Target, phosphohistidine phosphatase from Flavobacterium croceum: MKQIILFRHAKSSWELGVSDKQRTVLEEGKLQTRKVALASKKHINADFYFISSTATRALQTAQIALNVWDIPVESLIIKDEYYTFNLHQLVENIKALPQNASTVVIFGHNEAFTDFVNKYGSEFIDNVPTSGFVQIDFKIQEWNSLQKGVTTKIIFLKEIS

Starting binder: QSAAGESGASAEVEEELRRRFKAILEARLDPLFGSGKYLSMSQEEFKELLAKEYEEAEKELAEQV

A model of the two together, with the target as the first chain:
Amino acid sequence: MKQIILFRHAKSSWELGVSDKQRTVLEEGKLQTRKVALASKKHINADFYFISSTATRALQTAQIALNVWDIPVESLIIKDEYYTFNLHQLVENIKALPQNASTVVIFGHNEAFTDFVNKYGSEFIDNVPTSGFVQIDFKIQEWNSLQKGVTTKIIFLKEIS
Amino acid sequence: QSAAGESGASAEVEEELRRRFKAILEARLDPLFGSGKYLSMSQEEFKELLAKEYEEAEKELAEQV
């Protein structure tokens, strides 16, 4: 009765003098994000809970996706604890989600996302790519009871064409 | 997609305006997030910032027509 959608941030720059948190999305990454968002649009509802890492690249990805989905950008909630590369931290964040949030879309980072899919989903994947979309459904009543679920949607750019 | 009973031309105009609005909004938000300005904001302040950007995008679209 609970669902997690993981949306990994888009392909981003590596520039000297820019902190990791402030790395920005490349134009190629924006195009890729638009394609994945278009392919996932039929699965998105306005009553979903939308959370982003505070990293610039996650927010730039999120605003593109929300725009394609016709979701008001002010629906986006930013939370610094989602700026994490660690599975344990991601799991603790998810366990702390509001109980009235039945479907939660998280814009965030690897390796936390790949590790989460492999530990809490039903399908093994080598990698959640940039701009990758993965949905996992959980037979739980409360987020603090998070346990293994079923991976029901995988939308990666190379599999769209 | 359900049939709206509108002419194809009217639907095409609506879709084009929506596409332009989305492009304007993205162009405004992308550098805003690059600035890091939001990092010191509460969620309420962040929501207000985004609402202002939405309003500015609407104004910019209106100037194009």
């Amino acid at each position: 009765m609970k669902q997690i959608i993981l949306f990994r941030h888009a392909k981003s720059s590596w520039e000297l003098g820019v902190s990791d948190k402030q790395r920005t999305v490349l134009e190629e990454g924006k195009l890729q994000t638009r394609k994945v968002a278009l392919a996932s649009k039929k699965h998105i509802n306005a009553d979903f809970y939308f959370i982003s890492s505070t990293a610039t690249r996650a927010l730039q990805t999120a605003q593109i996706a929300l725009n394609v989905w016709d979701i008001p950008v002010e629906s986006l909630i930013i939370k610094d604890e989602y700026y994490t590369f660690n599975l344990h931290q991601l799991v603790e964040n998810i366990k702390a989600l509001p109980q009235n949030a039945s479907t939660v879309v998280i814009f965030g980072h690897n390796e936390a996302f790949t590790d989460f899919v492999n530990k809490y989903g039903s399908e093994f994947i080598d990698n959640v790519p940039t701009s990758g979309f993965v949905q996992i459904d959980f037979k739980i009543q409360e987020w603090n009871s998070l346990q293994k679920g079923v991976t029901t949607k995988i939308i990666f750019l190379k599999e769209i064409s | 997609q359900s049939a709206a009973g509108e002419s194809g031309a009217s639907a095409e105009v609506e879709e084009e305006l929506r596409r332009r609005f989305k492009a304007i909004l993205e162009a405004r938000l992308d550098p805003l997030f690059g600035s890091g300005k939001y990092l010191s904001m509460s969620q309420e302040e962040f929501k207000e910032l985004l609402a202002k950007e939405y309003e500015e995008a609407e104004k910019e679209l209106a100037e194009q027509v």

Nothing was measured in a laboratory; all structures and outcomes are computational predictions.

## Mutant 1

The first swap was alanine 51 to lysine, in the binder's second helix, where alanine made no steady target contact. The modelled interface improved, and this mutant became the parent sequence. Lys51 reached the target's Glu74, probably benefiting from a long, positive side chain beside an acid.

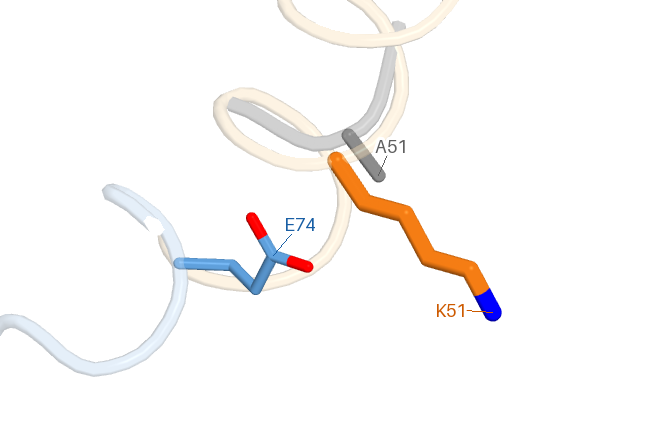
Alanine 51 to lysine near Glu74, with the old side chain gray, the new one orange and target residues blue. Here and below, any dashes link polar atoms that lie close in one sampled model; the text counts only contacts that most of the models share.

## Mutant 2

Second-helix glutamine 43, which touched the target's Ile77 and hydrogen-bonded to the Ile78 backbone, was changed to glutamate. The calculation strongly disfavored the swap, which was dropped. Glu43 held no steady contact, and the binder's Phe33 lost its backbone hydrogen bond to Thr56. Glutamate lacks glutamine's amide hydrogen donor, which likely mattered against this target strand.

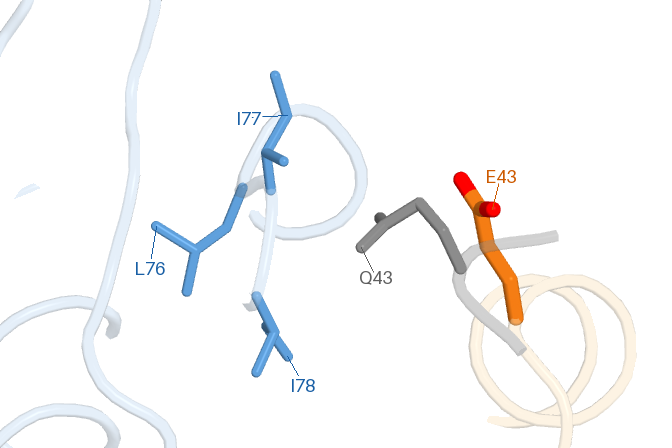
Glutamine 43 to glutamate beside target Leu76, Ile77 and Ile78.

## Mutant 3

Lysine 22 to glutamate altered a first-helix residue that contacted the target's Asn67, formed a salt bridge with Asp70 and lay near the like-charged Lys41. The swap was predicted to be harmless but no help, and was not kept. Glu22 only grazed the target and the binder shifted, its Glu26 gaining a salt bridge with Lys30. Gains and losses may have balanced.

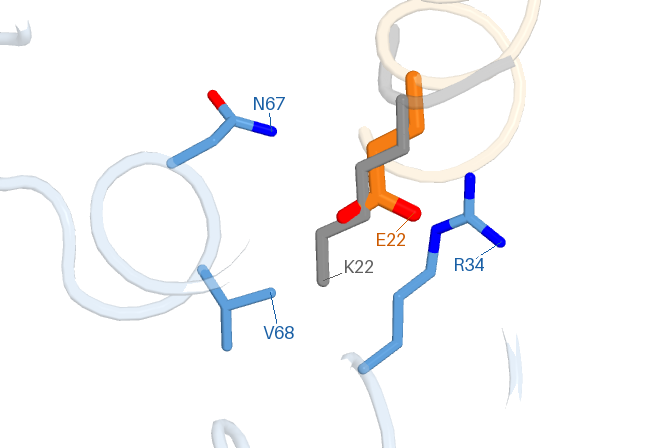
Lysine 22 to glutamate near target Arg34, Asn67 and Val68, with the old binder overlaid on the new pose.

## Mutant 4

Two swaps came together: tyrosine 38 to histidine in the binder's connecting loop, and tyrosine 54 to arginine in its second helix. Tyr38 had hydrogen-bonded to the target's Thr54 and Thr56 and touched Leu59; Tyr54 had only brushed Val73 and Glu74. The pair was computed to be favorable and entered the parent sequence.

His38 retained the Thr54 backbone bond and the Leu59 contact, Arg54 formed a salt bridge with Glu74, and the binder's Leu25 reached Val73. The new charge pair was a plausible contributor, but neither swap was tested alone.

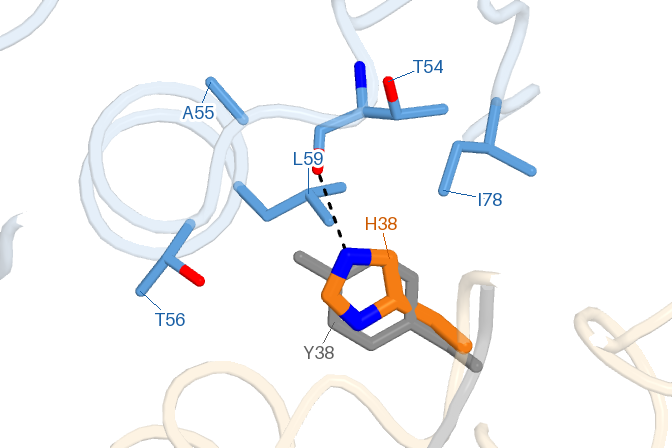
Tyrosine 38 to histidine among target Thr54, Thr56 and Leu59.

## Mutant 5

Leucine 39, a loop residue resting against the target's Lys21 and Thr54, was changed to glutamine. The modelled interface deteriorated, so leucine stayed. Gln39 touched both residues and added hydrogen bonds to their backbones. These perhaps failed to repay the cost of stripping water from a polar side chain.

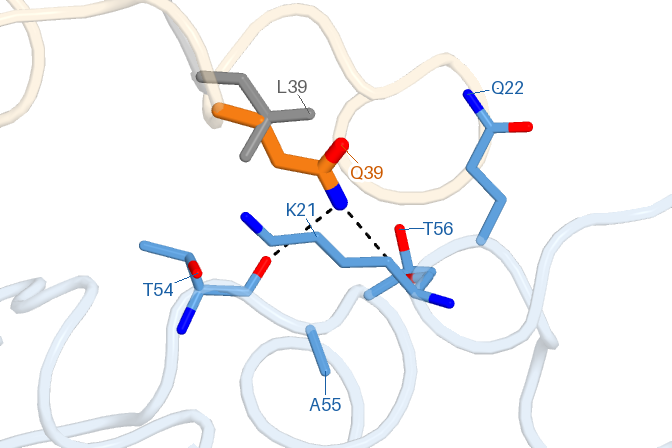
Leucine 39 to glutamine near target Lys21, Gln22 and Thr54.

## Mutant 6

Leucine 39 to glutamine was combined with glutamine 43 to glutamate. In the parent sequence, Leu39 touched the target's Lys21 and Thr54, while Gln43 touched Ile77 and bonded to the Leu76 and Ile78 backbones. The combination was predicted to be very harmful and was discarded. Gln39 engaged only Lys21, and Glu43 traded its strand contacts for a salt bridge with Lys79. Each swap had been unfavorable separately, so both probably contributed.

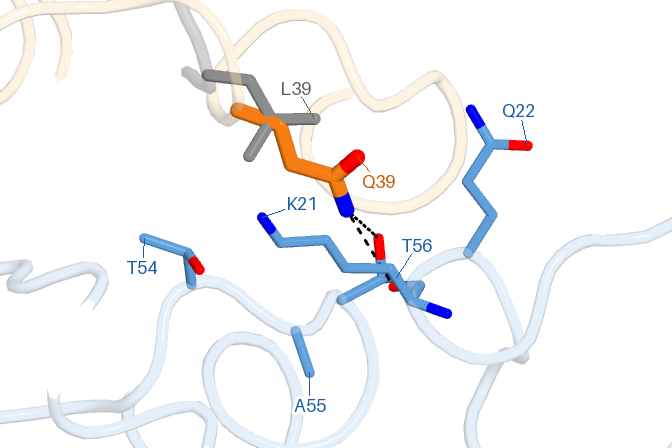
Leucine 39 to glutamine, one of the paired swaps, near target Lys21 and Thr54.

## Mutant 7

The first helix received arginine 18 to phenylalanine and leucine 29 to phenylalanine. Arg18 had scarcely reached the target's Asp70, whereas Leu29 lay against Gln63 and Val73. The calculation disfavored this mutant, and neither swap was retained. Phe18 touched Asp70 and Phe29 kept only Val73, while the binder's Lys22 lost Asn67 and Leu25 lost Val73. The rings may have unsettled the helix's fit, though their effects could not be separated.

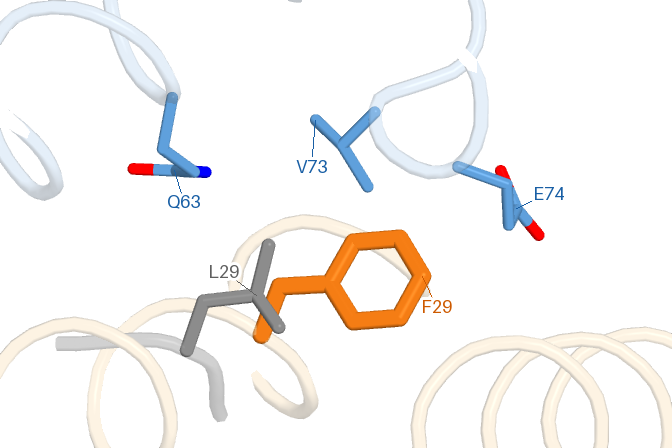
Leucine 29 to phenylalanine near target Gln63, Val73 and Glu74.

## Mutant 8

Glutamine 43 to glutamate was tried alone in the updated parent sequence, replacing the residue bonded to the target's Leu76 and Ile78 backbones. It was computed to be highly unfavorable and was rejected. Glu43 paired with Lys79, but the binder's Leu25 lost Val73 and Phe33 lost Gln60. The salt bridge was apparently a poor substitute for the backbone bonds.

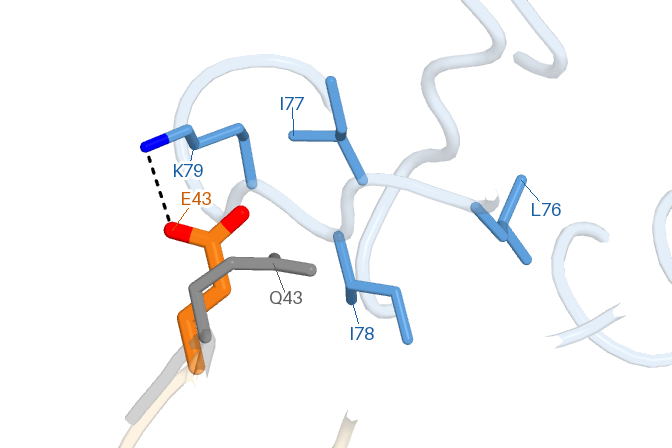
Glutamine 43 to glutamate beside target Leu76 through Lys79.

## Mutant 9

Glutamine 43 to proline changed the same link to the target's Leu76, Ile77 and Ile78. The modelled interface deteriorated sharply, and glutamine was kept. Pro43 made no lasting contact. The loss of hydrogen bonding without any added charge suggested that the amide itself mattered, although proline may also have strained the helix.

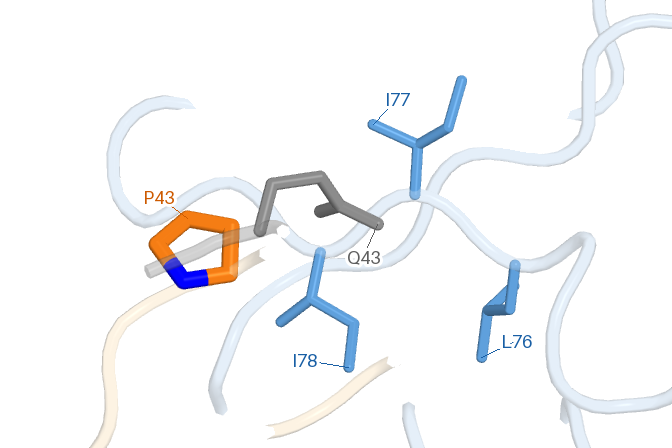
Glutamine 43 to proline beside target Leu76, Ile77 and Ile78.

## Mutant 10

Phenylalanine 33 to histidine replaced a first-helix ring lying against the target's Leu59, Gln60 and Gln63, at a position with a backbone hydrogen bond to Thr56. The swap was strongly disfavored by the calculation and set aside. The binder could no longer be placed reliably, suggesting that a smaller, more polar ring could not anchor it on this target helix.

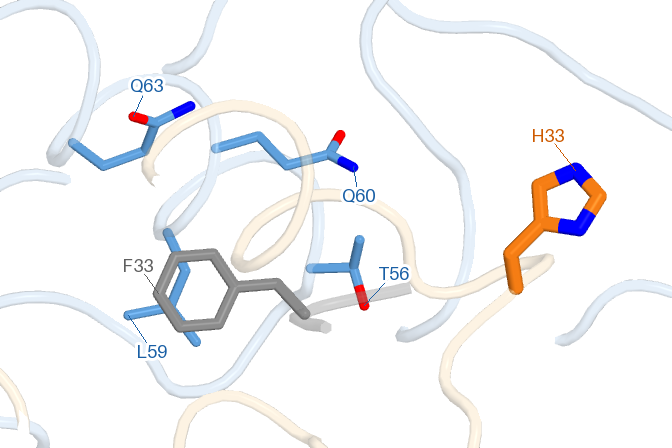
Phenylalanine 33 to histidine, overlaid on the earlier pose, with target Thr56, Leu59, Gln60 and Gln63.

## Mutant 11

Serine 2 to phenylalanine accompanied leucine 39 to glutamine. Ser2, in the binder's N-terminal tail, had no steady contact; Leu39 touched the target's Lys21 and Thr54. Predicted to be harmful, the pair was not carried forward. Phe2 stayed unengaged, while Gln39 hydrogen-bonded to Lys21, Thr54 and Gln22. The outcome resembled mutant 5, pointing to the loss of leucine as the likely cause.

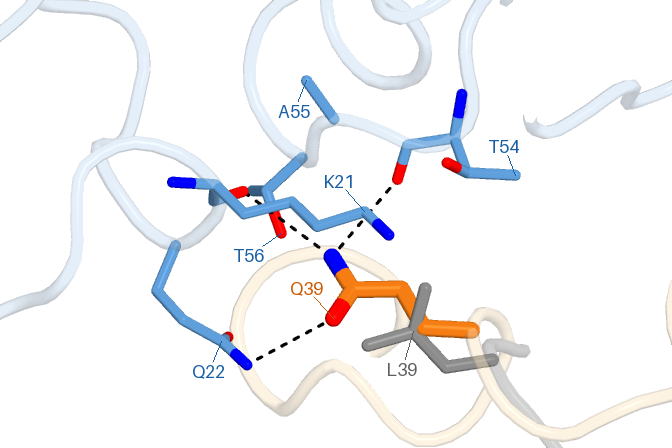
Leucine 39 to glutamine near target Lys21, Gln22 and Thr54.

## Mutant 12

Glutamine 43 to aspartate was paired with phenylalanine 46 to leucine. Both second-helix residues had contacted the target's Leu76 and Ile78, Gln43 through hydrogen bonds and Phe46 through packing. The result was computed to be unfavorable, leaving the parent sequence unchanged. Asp43 formed a salt bridge with Lys79 instead, and Leu46 reached only Ile78. Either loss could have contributed; the contacts did not explain why the penalty was milder than with glutamate.

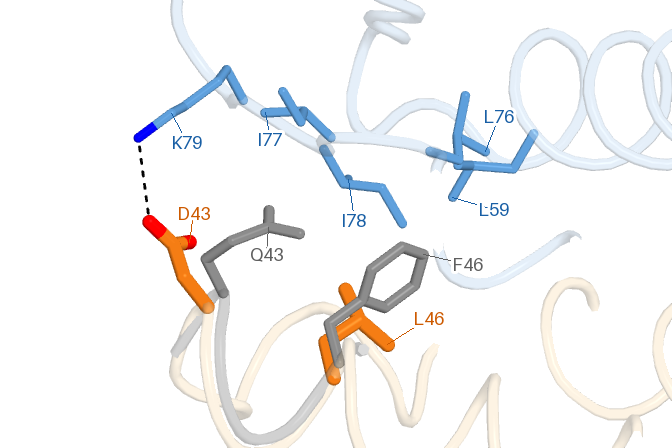
Glutamine 43 to aspartate and phenylalanine 46 to leucine, with target Leu59 and Leu76 through Lys79.

## Mutant 13

Second-helix leucine 50, seated against the target's Val73 and Glu74, was changed to phenylalanine. The swap was predicted to be severely harmful and was dropped. Phe50 kept those neighbors and added Ile78, so the contacts alone did not explain the outcome. The rigid ring may have fitted the space poorly.

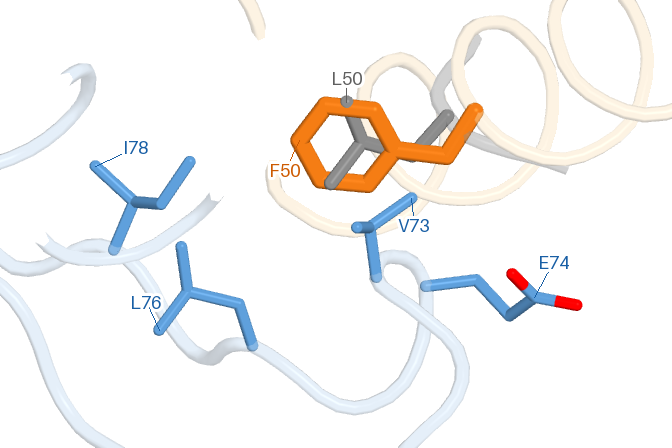
Leucine 50 to phenylalanine near target Val73, Glu74 and Ile78.

## Mutant 14

Phenylalanine 33 to serine removed the ring adjoining the target's Leu59, Gln60 and Gln63. The modelled interface deteriorated greatly, and phenylalanine remained. As with histidine, no trustworthy placement emerged, consistent with a need for a large nonpolar side chain here.

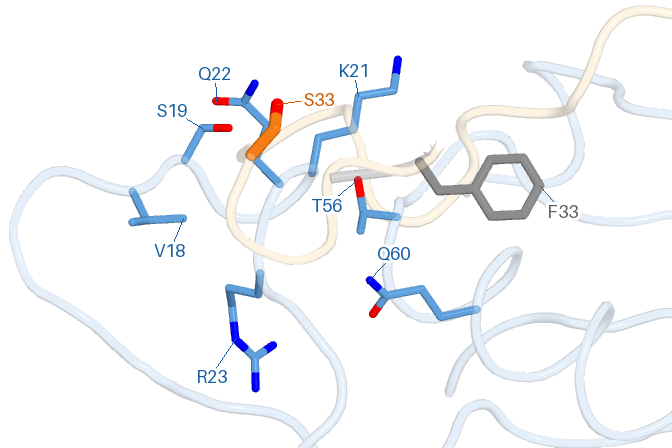
Phenylalanine 33 to serine, overlaid on the earlier pose, with target residues including Lys21, Thr56 and Gln60.

## Mutant 15

Arginine 54 to glutamate reversed the charge of a binder residue salt-bridged to the target's Glu74. The calculation heavily disfavored it, so arginine stayed. Glu54 touched Val73 and bonded to its backbone but sat close to Glu74, probably replacing attraction with repulsion.

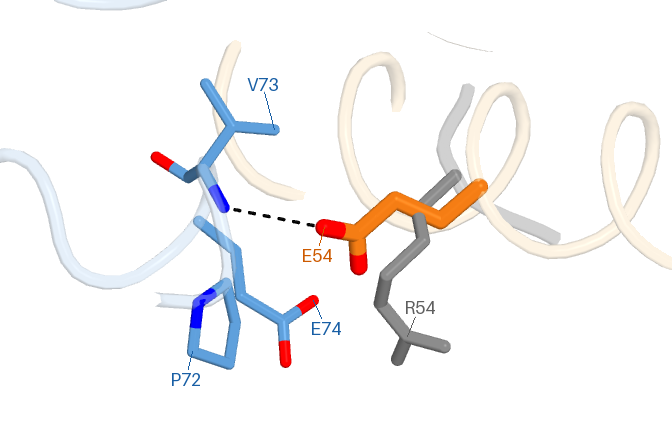
Arginine 54 to glutamate near target Pro72, Val73 and Glu74.

## Mutant 16

Lysine 47 to arginine changed a second-helix residue that only skimmed the target's Glu74. The modelled interface was essentially unchanged, and the swap was not adopted. Arg47 made fuller contact with Glu74, but perhaps added little because the binder's Lys51 and Arg54 already engaged it.

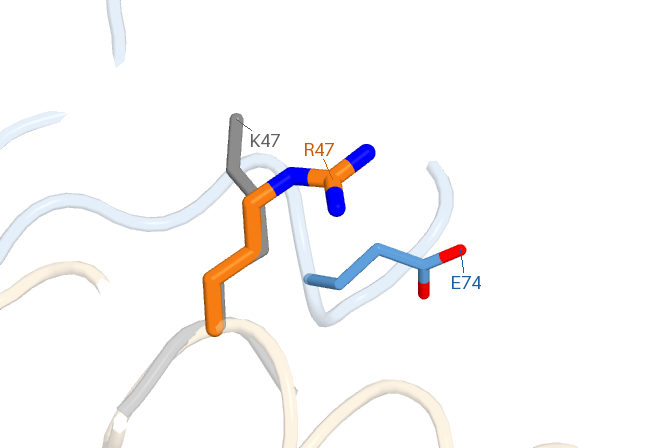
Lysine 47 to arginine near target Glu74.

## Final design

The best design was mutant 4, carrying alanine 51 to lysine, tyrosine 38 to histidine and tyrosine 54 to arginine. Its interface was confidently predicted and far more favorable than that of the starting binder.

Final binder: QSAAGESGASAEVEEELRRRFKAILEARLDPLFGSGKHLSMSQEEFKELLKKEREEAEKELAEQV

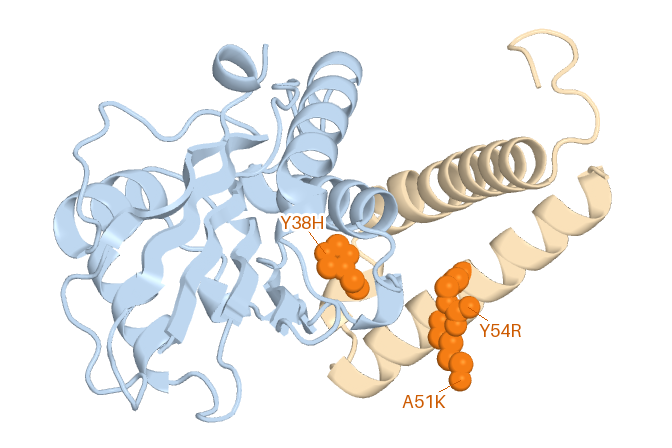
The final complex, with the target pale blue, the binder pale orange and the changed side chains as orange spheres.

The predictions favored a large nonpolar ring at binder position 33, against the target's Leu59, Gln60 and Gln63, and glutamine at 43, bonded to the Leu76 and Ile78 backbones. They also favored positive side chains at 51 and 54 beside the target's Glu74, and leucine at 39 and 50. The binder's Leu29, His38 and Phe46 belonged to the best interface but were changed only in pairs. Its Glu26 and Asp30, salt-bridged to the target's Arg34 and Lys30, were never varied, while positions 22 and 47 tolerated the swaps tried.

The calculation disfavored small or polar residues at binder position 33, acids or proline at 43, glutamine at 39, phenylalanine at 50 and glutamate at 54. Several of these swaps made new contacts, which did not by themselves make a better predicted interface.